# Reshaping an antibody against integration host factor subunit alpha

The target is integration host factor subunit alpha from a Legionellales bacterium: MTTLTKADIADRLSQMLSVSRPSAKKFVNEFFDTMVDTLSKCEDLKISGFGSFIIHAKNARPGRNPKSGEPKTIDARKVVIFKPGSKLKDKLKLSKVDIKTVENV

The starting binder is an antibody Fv with a heavy and a light chain: VH: EVQLVQSGAEVKKPGESLRISCKGSGYSFTDSYIEWVRQMPGKGLEWMGDINLKSSFTTYSPSFQGHVTISADKSISTAYLQWSSLKASDTAMYYCARRREGDELHFDYWGQGTLVTVSS VL: DIVMTQTPLSLPVTPGEPASISCKSSQSLLDEDDGIDYLTWYLQKPGQSPQLLIYWGSNRASGVPDRFSGSGSGTDFTLKISRVEAEDVGVYYCQNTFMVPDTFGQGTKLEIK

The two are predicted to dock like this:
């Protein structure tokens, strides 16, 4: 199973762009920190050719404790929704990789 | 105590396949990298590439890209270096070494080496 | 690729005397943001695996005697042994850990004369 990390992205950039490992790491960290900062302000984020990150608000609503049956308020919350762009969806449709074949255990 | 234990010496013929191993113990194996280093007889050290054990992502020196495969089995704390078709010029000592994740970037513990001899 | 050049390639030393090994890189190994030189020194004693001596140009690894010191910055680095002992014989390598690929110098063989 291969699971890409920020460290791996930085290593790839260091090699592909002939930049130092510390500089690549700083760039990747700053890139994703900027994304977090934008989303934390409840602002949407679009990455052309990749997809969009959209903030949805979920309202507080009545509910029940599933074990006790007592009334319980389900609190309002914010969620981030990722919507893949068309190029990403198309690449997934054309992929010949079996998910079980890609995963390592 | 941190240890890296490599598989034993190999004598092979050109064209044969080979996989050698490096088993780590005494530390969190998946929070590190395993580096592979070649030392040809009477020569210096050459970095071959590494594997990020958290992600299984590999990076290769251009000199070795396409000639060897680096992989790991996390369930037994073991990294591998593999050839699909050995050449006589692959005769060398092969070391594995640990690099911790983080900013230090040096190889702090080394295996004992695996001698690979490829001759007709 | 960063080329690491060591001098001398062979270094005969009288026991008790100092030794100095030069390592020059084709590009600076200094990261100006953190102030660190990403240069590592290893010793490979006869018949043994390499072992870490110095990292970040001047930091001694755990268990390394204080007679070993690293200095220099940027492209010029020096490993010094203040008083050579018989156990110090072997081949010393510098390594670039700043940029992929992590290239090594050619090695400096330290011998007792």
């Amino acid at each position: 199973m291969t699971t890409l990390t920020k460290a791996d992205i930085a290593d790839r950039l260091s090699q592909m762009l002939s930049v130092s490992r510390p500089s690549a790491k700083k760039f990747v960290n700053e890139f994703f920190d900027t994304m977090v900062d934008t989303l934390s302000k409840c602002e949407d984020l679009k990455i052309s050719g990749f997809g969009s990150f959209i903030i949805h608000a979920k309202n507080a609503r009545p509910g029940r404790n599933p074990k006790s049956g007592e009334p319980k308020t389900i609190d309002a919350r914010k969620v981030v929704i990722f919507k893949p762009g068309s190029k990403l969806k198309d690449k997934l449709k054309l992929s010949k990789v079996d998910i079980k074949t890609v995963e390592n255990v | 105590e941190v240890q890296l234990v490599q598989s034993g010496a190999e004598v092979k013929k050109p064209g044969e396949s080979l996989r050698i191993s490096c088993k780590g113990s005494g530390y969190s194996f998946t929070d590190s990298y395993i580096e592979w280093v070649r030392q040809m007889p009477g020569k210096g050290l050459e970095w071959m590439g590494d594997i990020n054990l958290k992600s299984s992502f590999t990076t290769y020196s251009p000199s070795f890209q396409g000639h060897v495969t680096i992989s790991a089995d996390k369930s037994i704390s073991t990294a591998y270096l593999q050839w699909s078709s050995l050449k006589a010029s692959d005769t060398a000592m092969y070391y594995c070494a640990r690099r911790r994740e983080g900013d230090e970037l040096h190889f702090d513990y080394w295996g004992q080496g695996t001698l690979v001899t490829v001759s007709s | 690729d960063i080329v690491m050049t060591q001098t001398p390639l062979s270094l005969p030393v009288t026991p008790g005397e100092p030794a100095s090994i030069s390592c020059k890189s084709s590009q600076s190994l200094l990261d100006e943001d953190d102030g660190i030189d990403y240069l590592t020194w290893y010793l490979q004693k006869p018949g043994q695996s390499p072992q870490l001596l110095i990292y970040w140009g001047s930091n001694r690894a755990s268990g390394v005697p204080d007679r070993f010191s690293g200095s220099g910055s940027g492209t010029d680095f020096t490993l010094k042994i203040s008083r050579v002992e018989a156990e110090d014989v072997g081949v010393y390598y510098c390594q670039n850990t700043f940029m992929v690929p992590d290239t090594f110098g050619q090695g400096t063989k330290l011998e007792i004369k």

The site spans the target's N-terminal residues, a helix carrying D8, D11, R12 and Q15, a loop from S18 to S20, and a second helix carrying R21, P22, S23, K25 and K26. Numbering runs sequentially along each chain and follows no antibody scheme. Every structure and binding outcome here is predicted, not measured.

## CDR-H2 and the light-chain loops

Which binds more strongly, the starting design or a mutant with heavy F57L and light F98E? The starting design, by a wide predicted margin, so it stays the baseline. Heavy F57 rests against target L4, D8 and R12, while light F98 covers target S20 and P22 and makes a backbone hydrogen bond to R21. The mutant removes both rings and cannot be placed reliably, leaving each swap's share of the damage unclear.

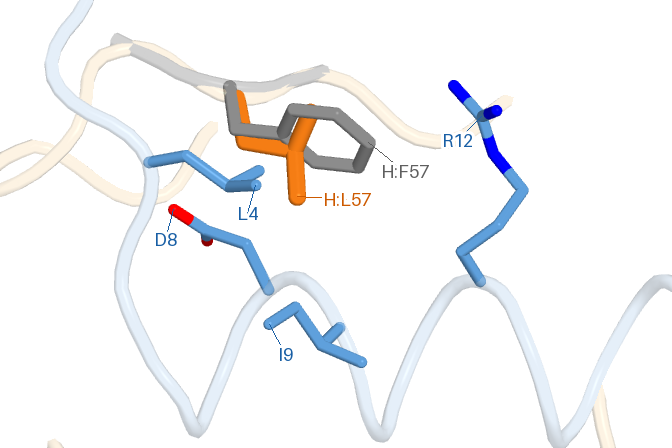
Heavy F57L is laid onto the earlier pose near target L4, D8 and R12, with the old side chain gray, the new one orange and target residues blue. Each close-up shows one of several predicted models, with close polar atoms joined by dashes; the text follows the consensus of the predictions, so the two can differ.

Is the binder weaker or stronger with light D31F? Stronger, the prediction says, and this becomes the baseline. The aspartate touches only target P22, whereas phenylalanine also reaches S23 and K26. A broad ring plausibly suits the nonpolar surfaces of the proline and the lysine's carbon chain.

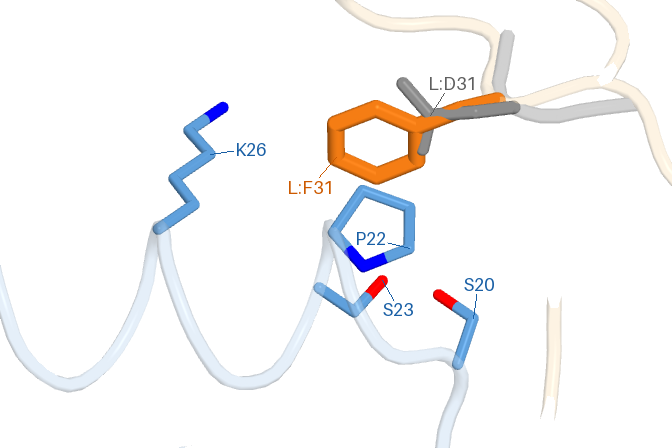
Light D31F is shown with target P22, S23 and K26.

True or false: heavy S55Y with light D102L loosens binding. True, and the predicted loss is large. Heavy S55 hydrogen-bonds to target D8 and the backbone of T3, and light D102 forms a salt bridge with target R21. The mutant has no trustworthy pose. Tyrosine may crowd the serine's niche, though the pair cannot prove it.

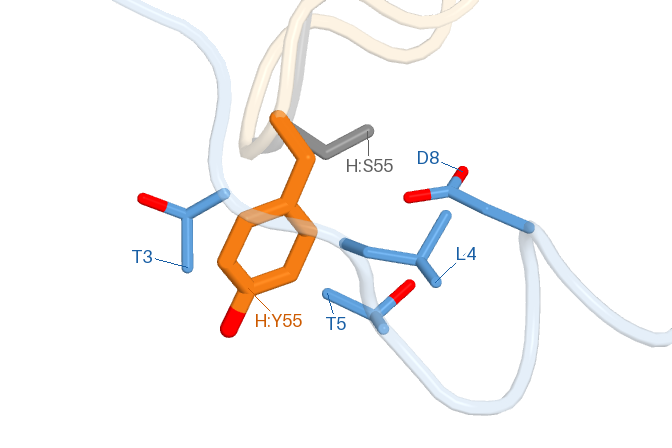
Heavy S55Y is overlaid on the earlier pose beside target T3, L4, T5 and D8.

Set light F98G against the baseline: which holds the target better? The baseline is predicted to. Glycine keeps the backbone hydrogen bond to target R21 but gives up the ring's contact with S20 and P22, suggesting that the side chain matters in its own right.

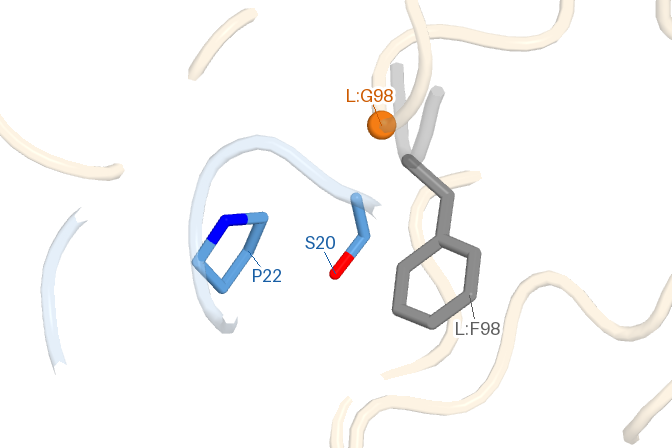
Light F98G is shown with target S20 and P22.

Does light F31Y make binding weaker or stronger? Neither, as modelled, so phenylalanine stays. Tyrosine still lies against target P22 and S23. Both it and light D33 lose their packing against target K26, apparently at little cost.

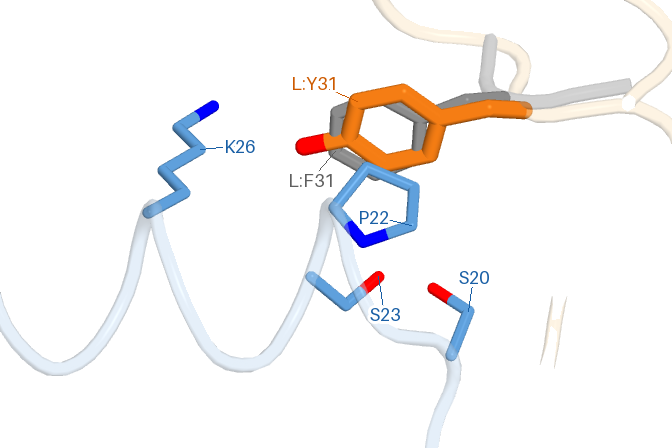
Light F31Y appears beside target P22, S23 and K26.

True or false: the light T97S mutant binds less tightly than the baseline. False; predicted binding is roughly equal, and the swap is not kept. Either residue only grazes target R21, so threonine's extra methyl group seems to add little.

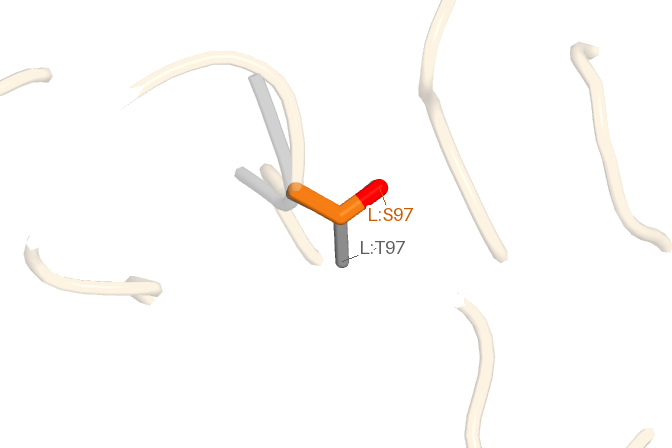
Light T97S is shown with no target residue near enough to draw.

Which binds more strongly, the baseline or a mutant with heavy Y33L and light D102S? The prediction favors the baseline. Heavy Y33 hydrogen-bonds to target D11 and light D102 pairs with target R21, but neither replacement keeps a steady contact. A new salt bridge from heavy R99 to target D11 apparently fails to compensate.

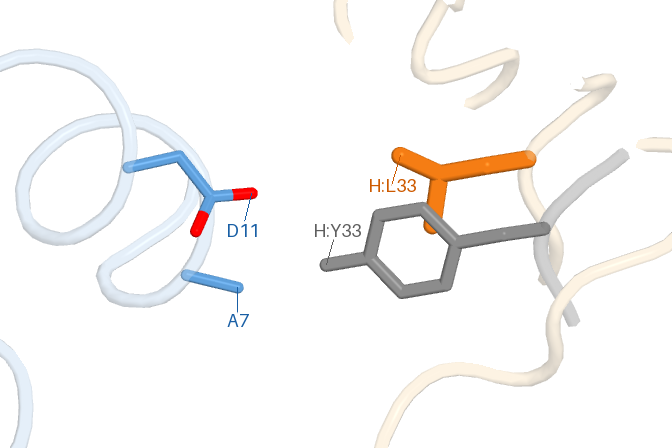
Heavy Y33L is shown with target A7 and D11.

Weaker or stronger with light F98E alone? Much weaker in the prediction, with no dependable pose. Glutamate puts a charge where the ring covered target S20 and P22. Burying it without a partner could explain why it fares worse than glycine.

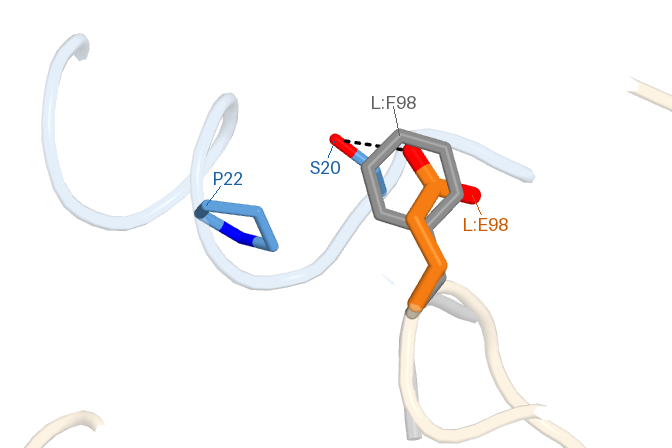
Light F98E appears beside target S20 and P22.

True or false: combining heavy S55N, heavy E104Y and light F31D weakens binding. True; predicted binding falls sharply, and the mutant's placement is uncertain. The swaps alter the serine that bonds to target T3 and D8, remove the ring on target P22, S23 and K26, and replace a glutamate with no steady contact. Reversing the gain at light 31 probably contributes, but the effects cannot be separated.

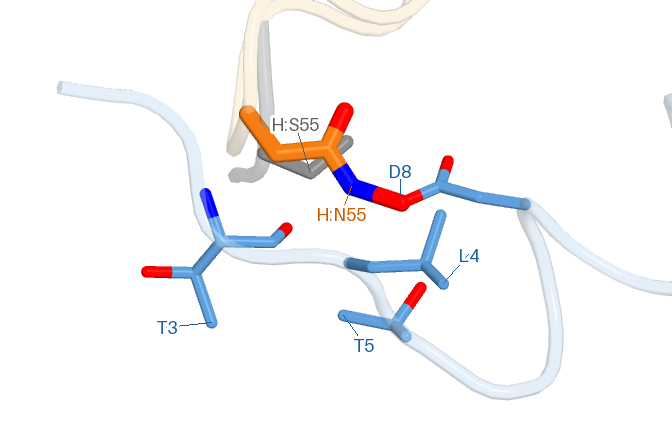
Heavy S55N is shown with target T3, L4, T5 and D8.

## Around target R21 and the neighboring helix

Rank heavy L105Y plus light D102T against the baseline: which binds more strongly? The mutant is predicted to, and both swaps carry forward. Tyrosine lies against target R21 as leucine did, while threonine gives up the salt bridge and only brushes that arginine. Elsewhere, heavy F57 gains contact with target T2, and light V100 meets target S14, adding a backbone hydrogen bond. An aromatic face may suit arginine's flat charged group, but neither swap is tested alone.

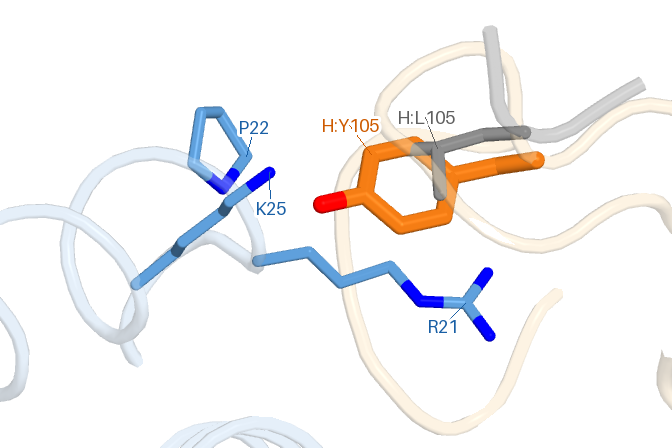
Heavy L105Y is shown with target R21, P22 and K25.

Is the binder weaker or stronger with heavy T59I, light F31Y and light V100I? Stronger by prediction, making this the new baseline. Heavy T59 only skims target D11 and Q15, whereas isoleucine settles against D11 and R12. Light I100 keeps target Q15 and R21 and trades S14 for D11. Light Y31 holds target P22 and S23, though light D33 loses its packing on target K26. Since F31Y was neutral earlier, the isoleucines likely help by filling space along the helix.

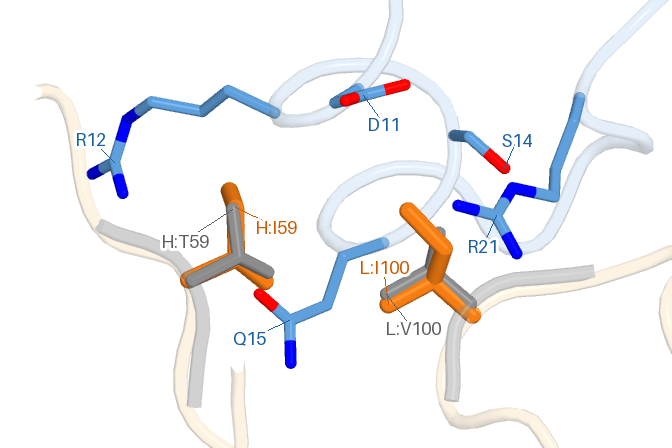
Light V100I and heavy T59I appear with target D11, R12, S14, Q15 and R21.

True or false: heavy Y105T with light Y38D binds less tightly than this baseline. True, according to the prediction. Threonine still touches target R21, but light D38 loses the tyrosine's hold on target P22. Heavy I59 also slips off target R12, while light I100 gains a backbone hydrogen bond to target S14. Losing either ring could account for the decline.

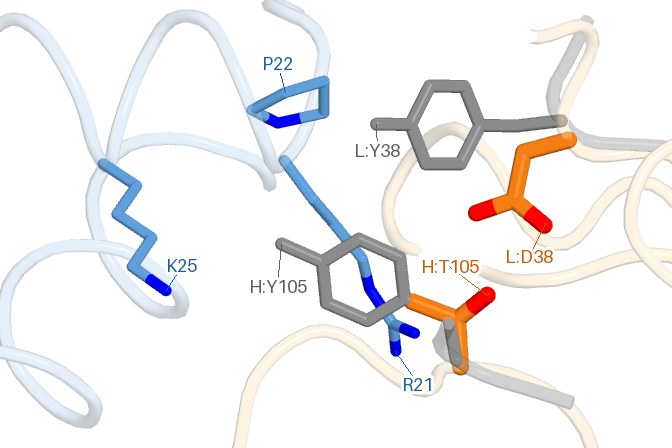
Heavy Y105T and light Y38D are shown with target R21, P22 and K25.

Which binds more strongly, light F98R or the baseline? The baseline, by a large computed margin. With arginine replacing the ring on target S20 and P22, no convincing pose emerges. Both charges have now fared badly here, which points to a need for nonpolar packing.

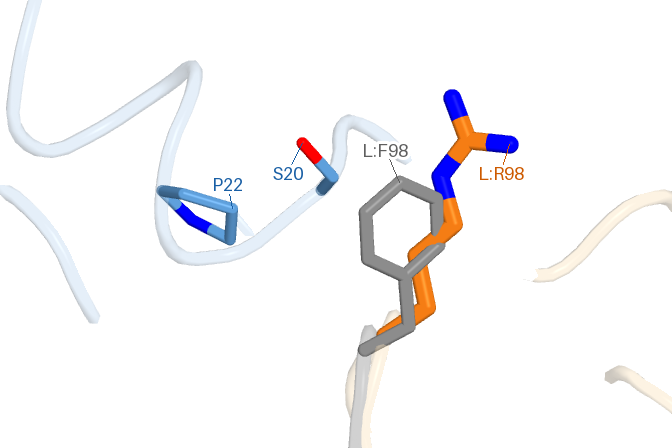
Light F98R is overlaid on the earlier pose near target S20 and P22.

Weaker or stronger after reverting with heavy Y105L, light I100V and light T102D? Weaker, as computed. Leucine still touches target R21 and aspartate restores the salt bridge to it, but valine no longer reaches target D11. The charge pair seems worth less than the combination it displaces, perhaps because aspartate must shed water to form it.

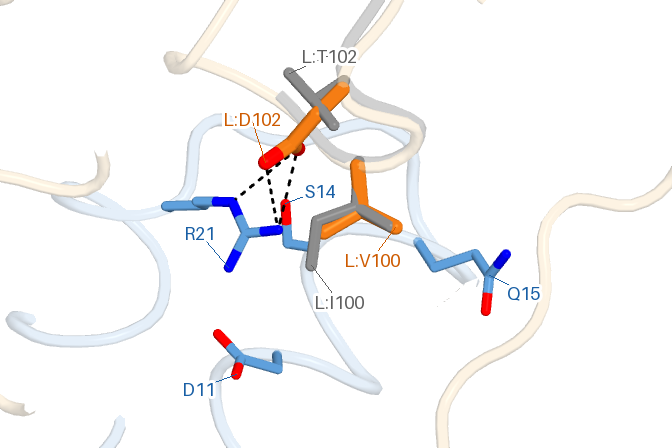
Light I100V and light T102D appear with target D11, S14, Q15 and R21.

True or false: heavy R99A loosens binding. True in the prediction, even though it removes a positive charge close to target R21. Alanine makes no lasting contact. Target R21 gains a salt bridge with heavy E104 and a backbone hydrogen bond with light T97, but heavy D103 loses its salt bridge to target K25. Heavy R99 may help hold CDR-H3 in a useful shape.

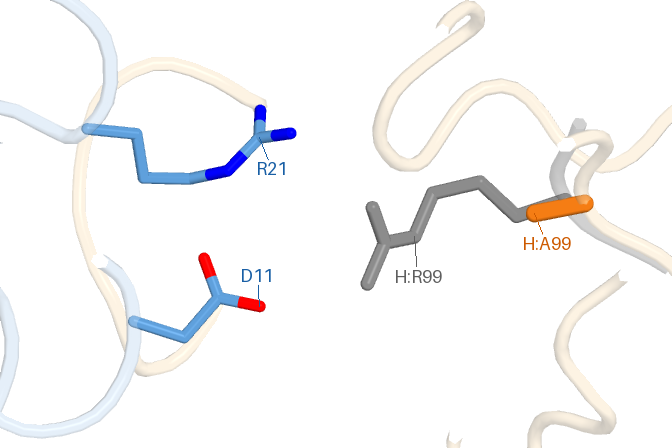
Heavy R99A is shown with target D11 and R21.

## CDR-L1, CDR-H3 and the second helix

Compare light Y31Q with the baseline: which binds more strongly? Neither; they are predicted to be equivalent, and tyrosine stays. The ring lies on target P22 and S23, while glutamine keeps the P22 contact and hydrogen-bonds to S20 and S23. Those bonds seem to make up for the missing ring.

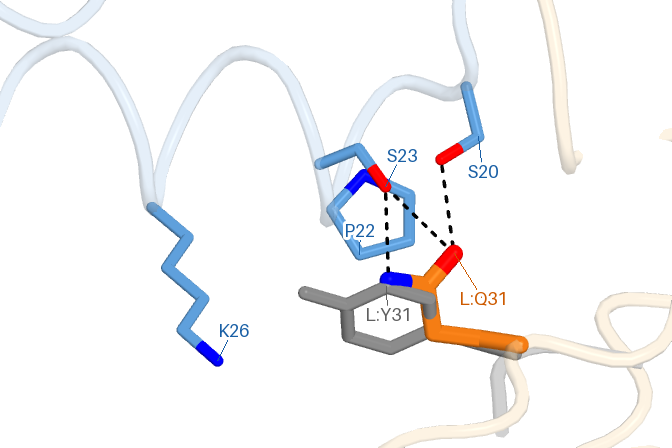
Light Y31Q appears beside target S20, P22 and S23.

Weaker or stronger with heavy R99E, heavy Y105W and light Y31I? Far weaker, by prediction. The swaps reverse a charge near target R21, enlarge the ring against it, and put a branched side chain where tyrosine met target P22 and S23. Without a reliable pose, the contacts cannot tell us which is responsible.

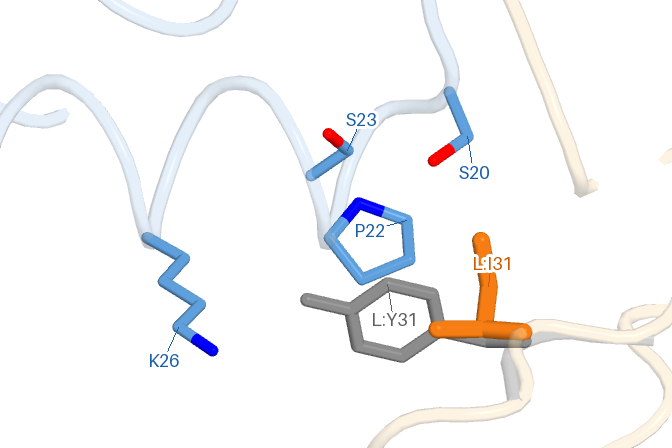
Light Y31I is laid onto the earlier pose near target S20, P22, S23 and K26.

True or false: light Y31F binds less tightly than the baseline. False; computed binding is about level, and tyrosine is retained. Both rings cover target P22 and S23. Light D33 regains packing on target K26 as heavy I59 loses it on target R12, and again the hydroxyl seems to matter little.

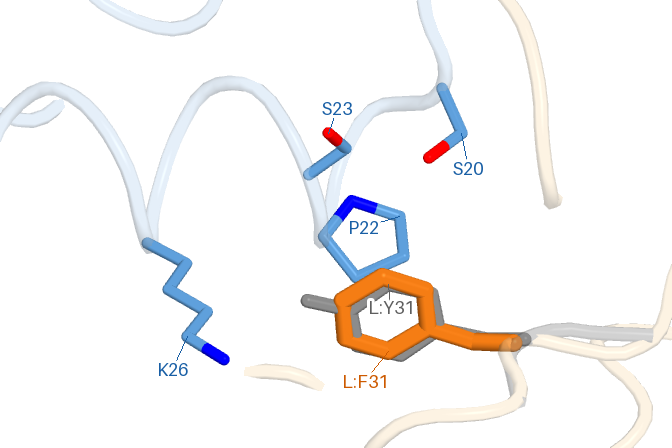
Light Y31F is shown with target P22, S23 and K26.

## The whole interface

The best design carries heavy T59I and L105Y with light D31Y, V100I and D102T. It is predicted to bind far more strongly than the start, and its interface is modelled with confidence.

Its sequence is: VH: EVQLVQSGAEVKKPGESLRISCKGSGYSFTDSYIEWVRQMPGKGLEWMGDINLKSSFTIYSPSFQGHVTISADKSISTAYLQWSSLKASDTAMYYCARRREGDEYHFDYWGQGTLVTVSS VL: DIVMTQTPLSLPVTPGEPASISCKSSQSLLYEDDGIDYLTWYLQKPGQSPQLLIYWGSNRASGVPDRFSGSGSGTDFTLKISRVEAEDVGVYYCQNTFMIPTTFGQGTKLEIK

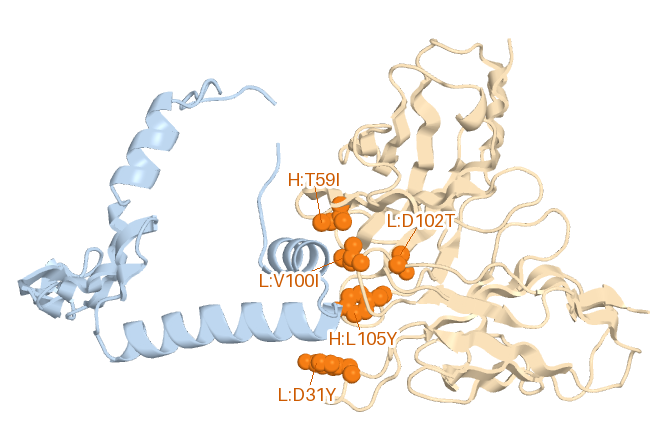
The final complex shows the target in pale blue and the binder in pale orange, with side chains that differ from the start as orange spheres.

The predictions favor aromatic cover around target S20 and P22. Light F98 is the clearest case, since glycine hurts and either charge hurts badly. Light Y38 also rests on the proline, and light M99 lines the target's S18 to S20 loop. Light 31 is more forgiving: phenylalanine improves on aspartate, and tyrosine or glutamine serves about as well.

Along the target's N-terminus and first helix, the favored design pairs small hydrogen-bonding residues, heavy N52 and S55, with nonpolar bulk at heavy F57, heavy I59 and light I100. At target R21, it uses a tyrosine at heavy 105 alongside a neutral threonine at light 102. These preferences rest on modelled contacts and grouped swaps, so they are best copied together.

The predictions also favor keeping heavy R99, and the best design retains salt bridges from heavy D103 to target K25 and from light D33 to target K26. They argue against stripping or charging the ring at light 98, and against judging a swap near target R21 by charge alone.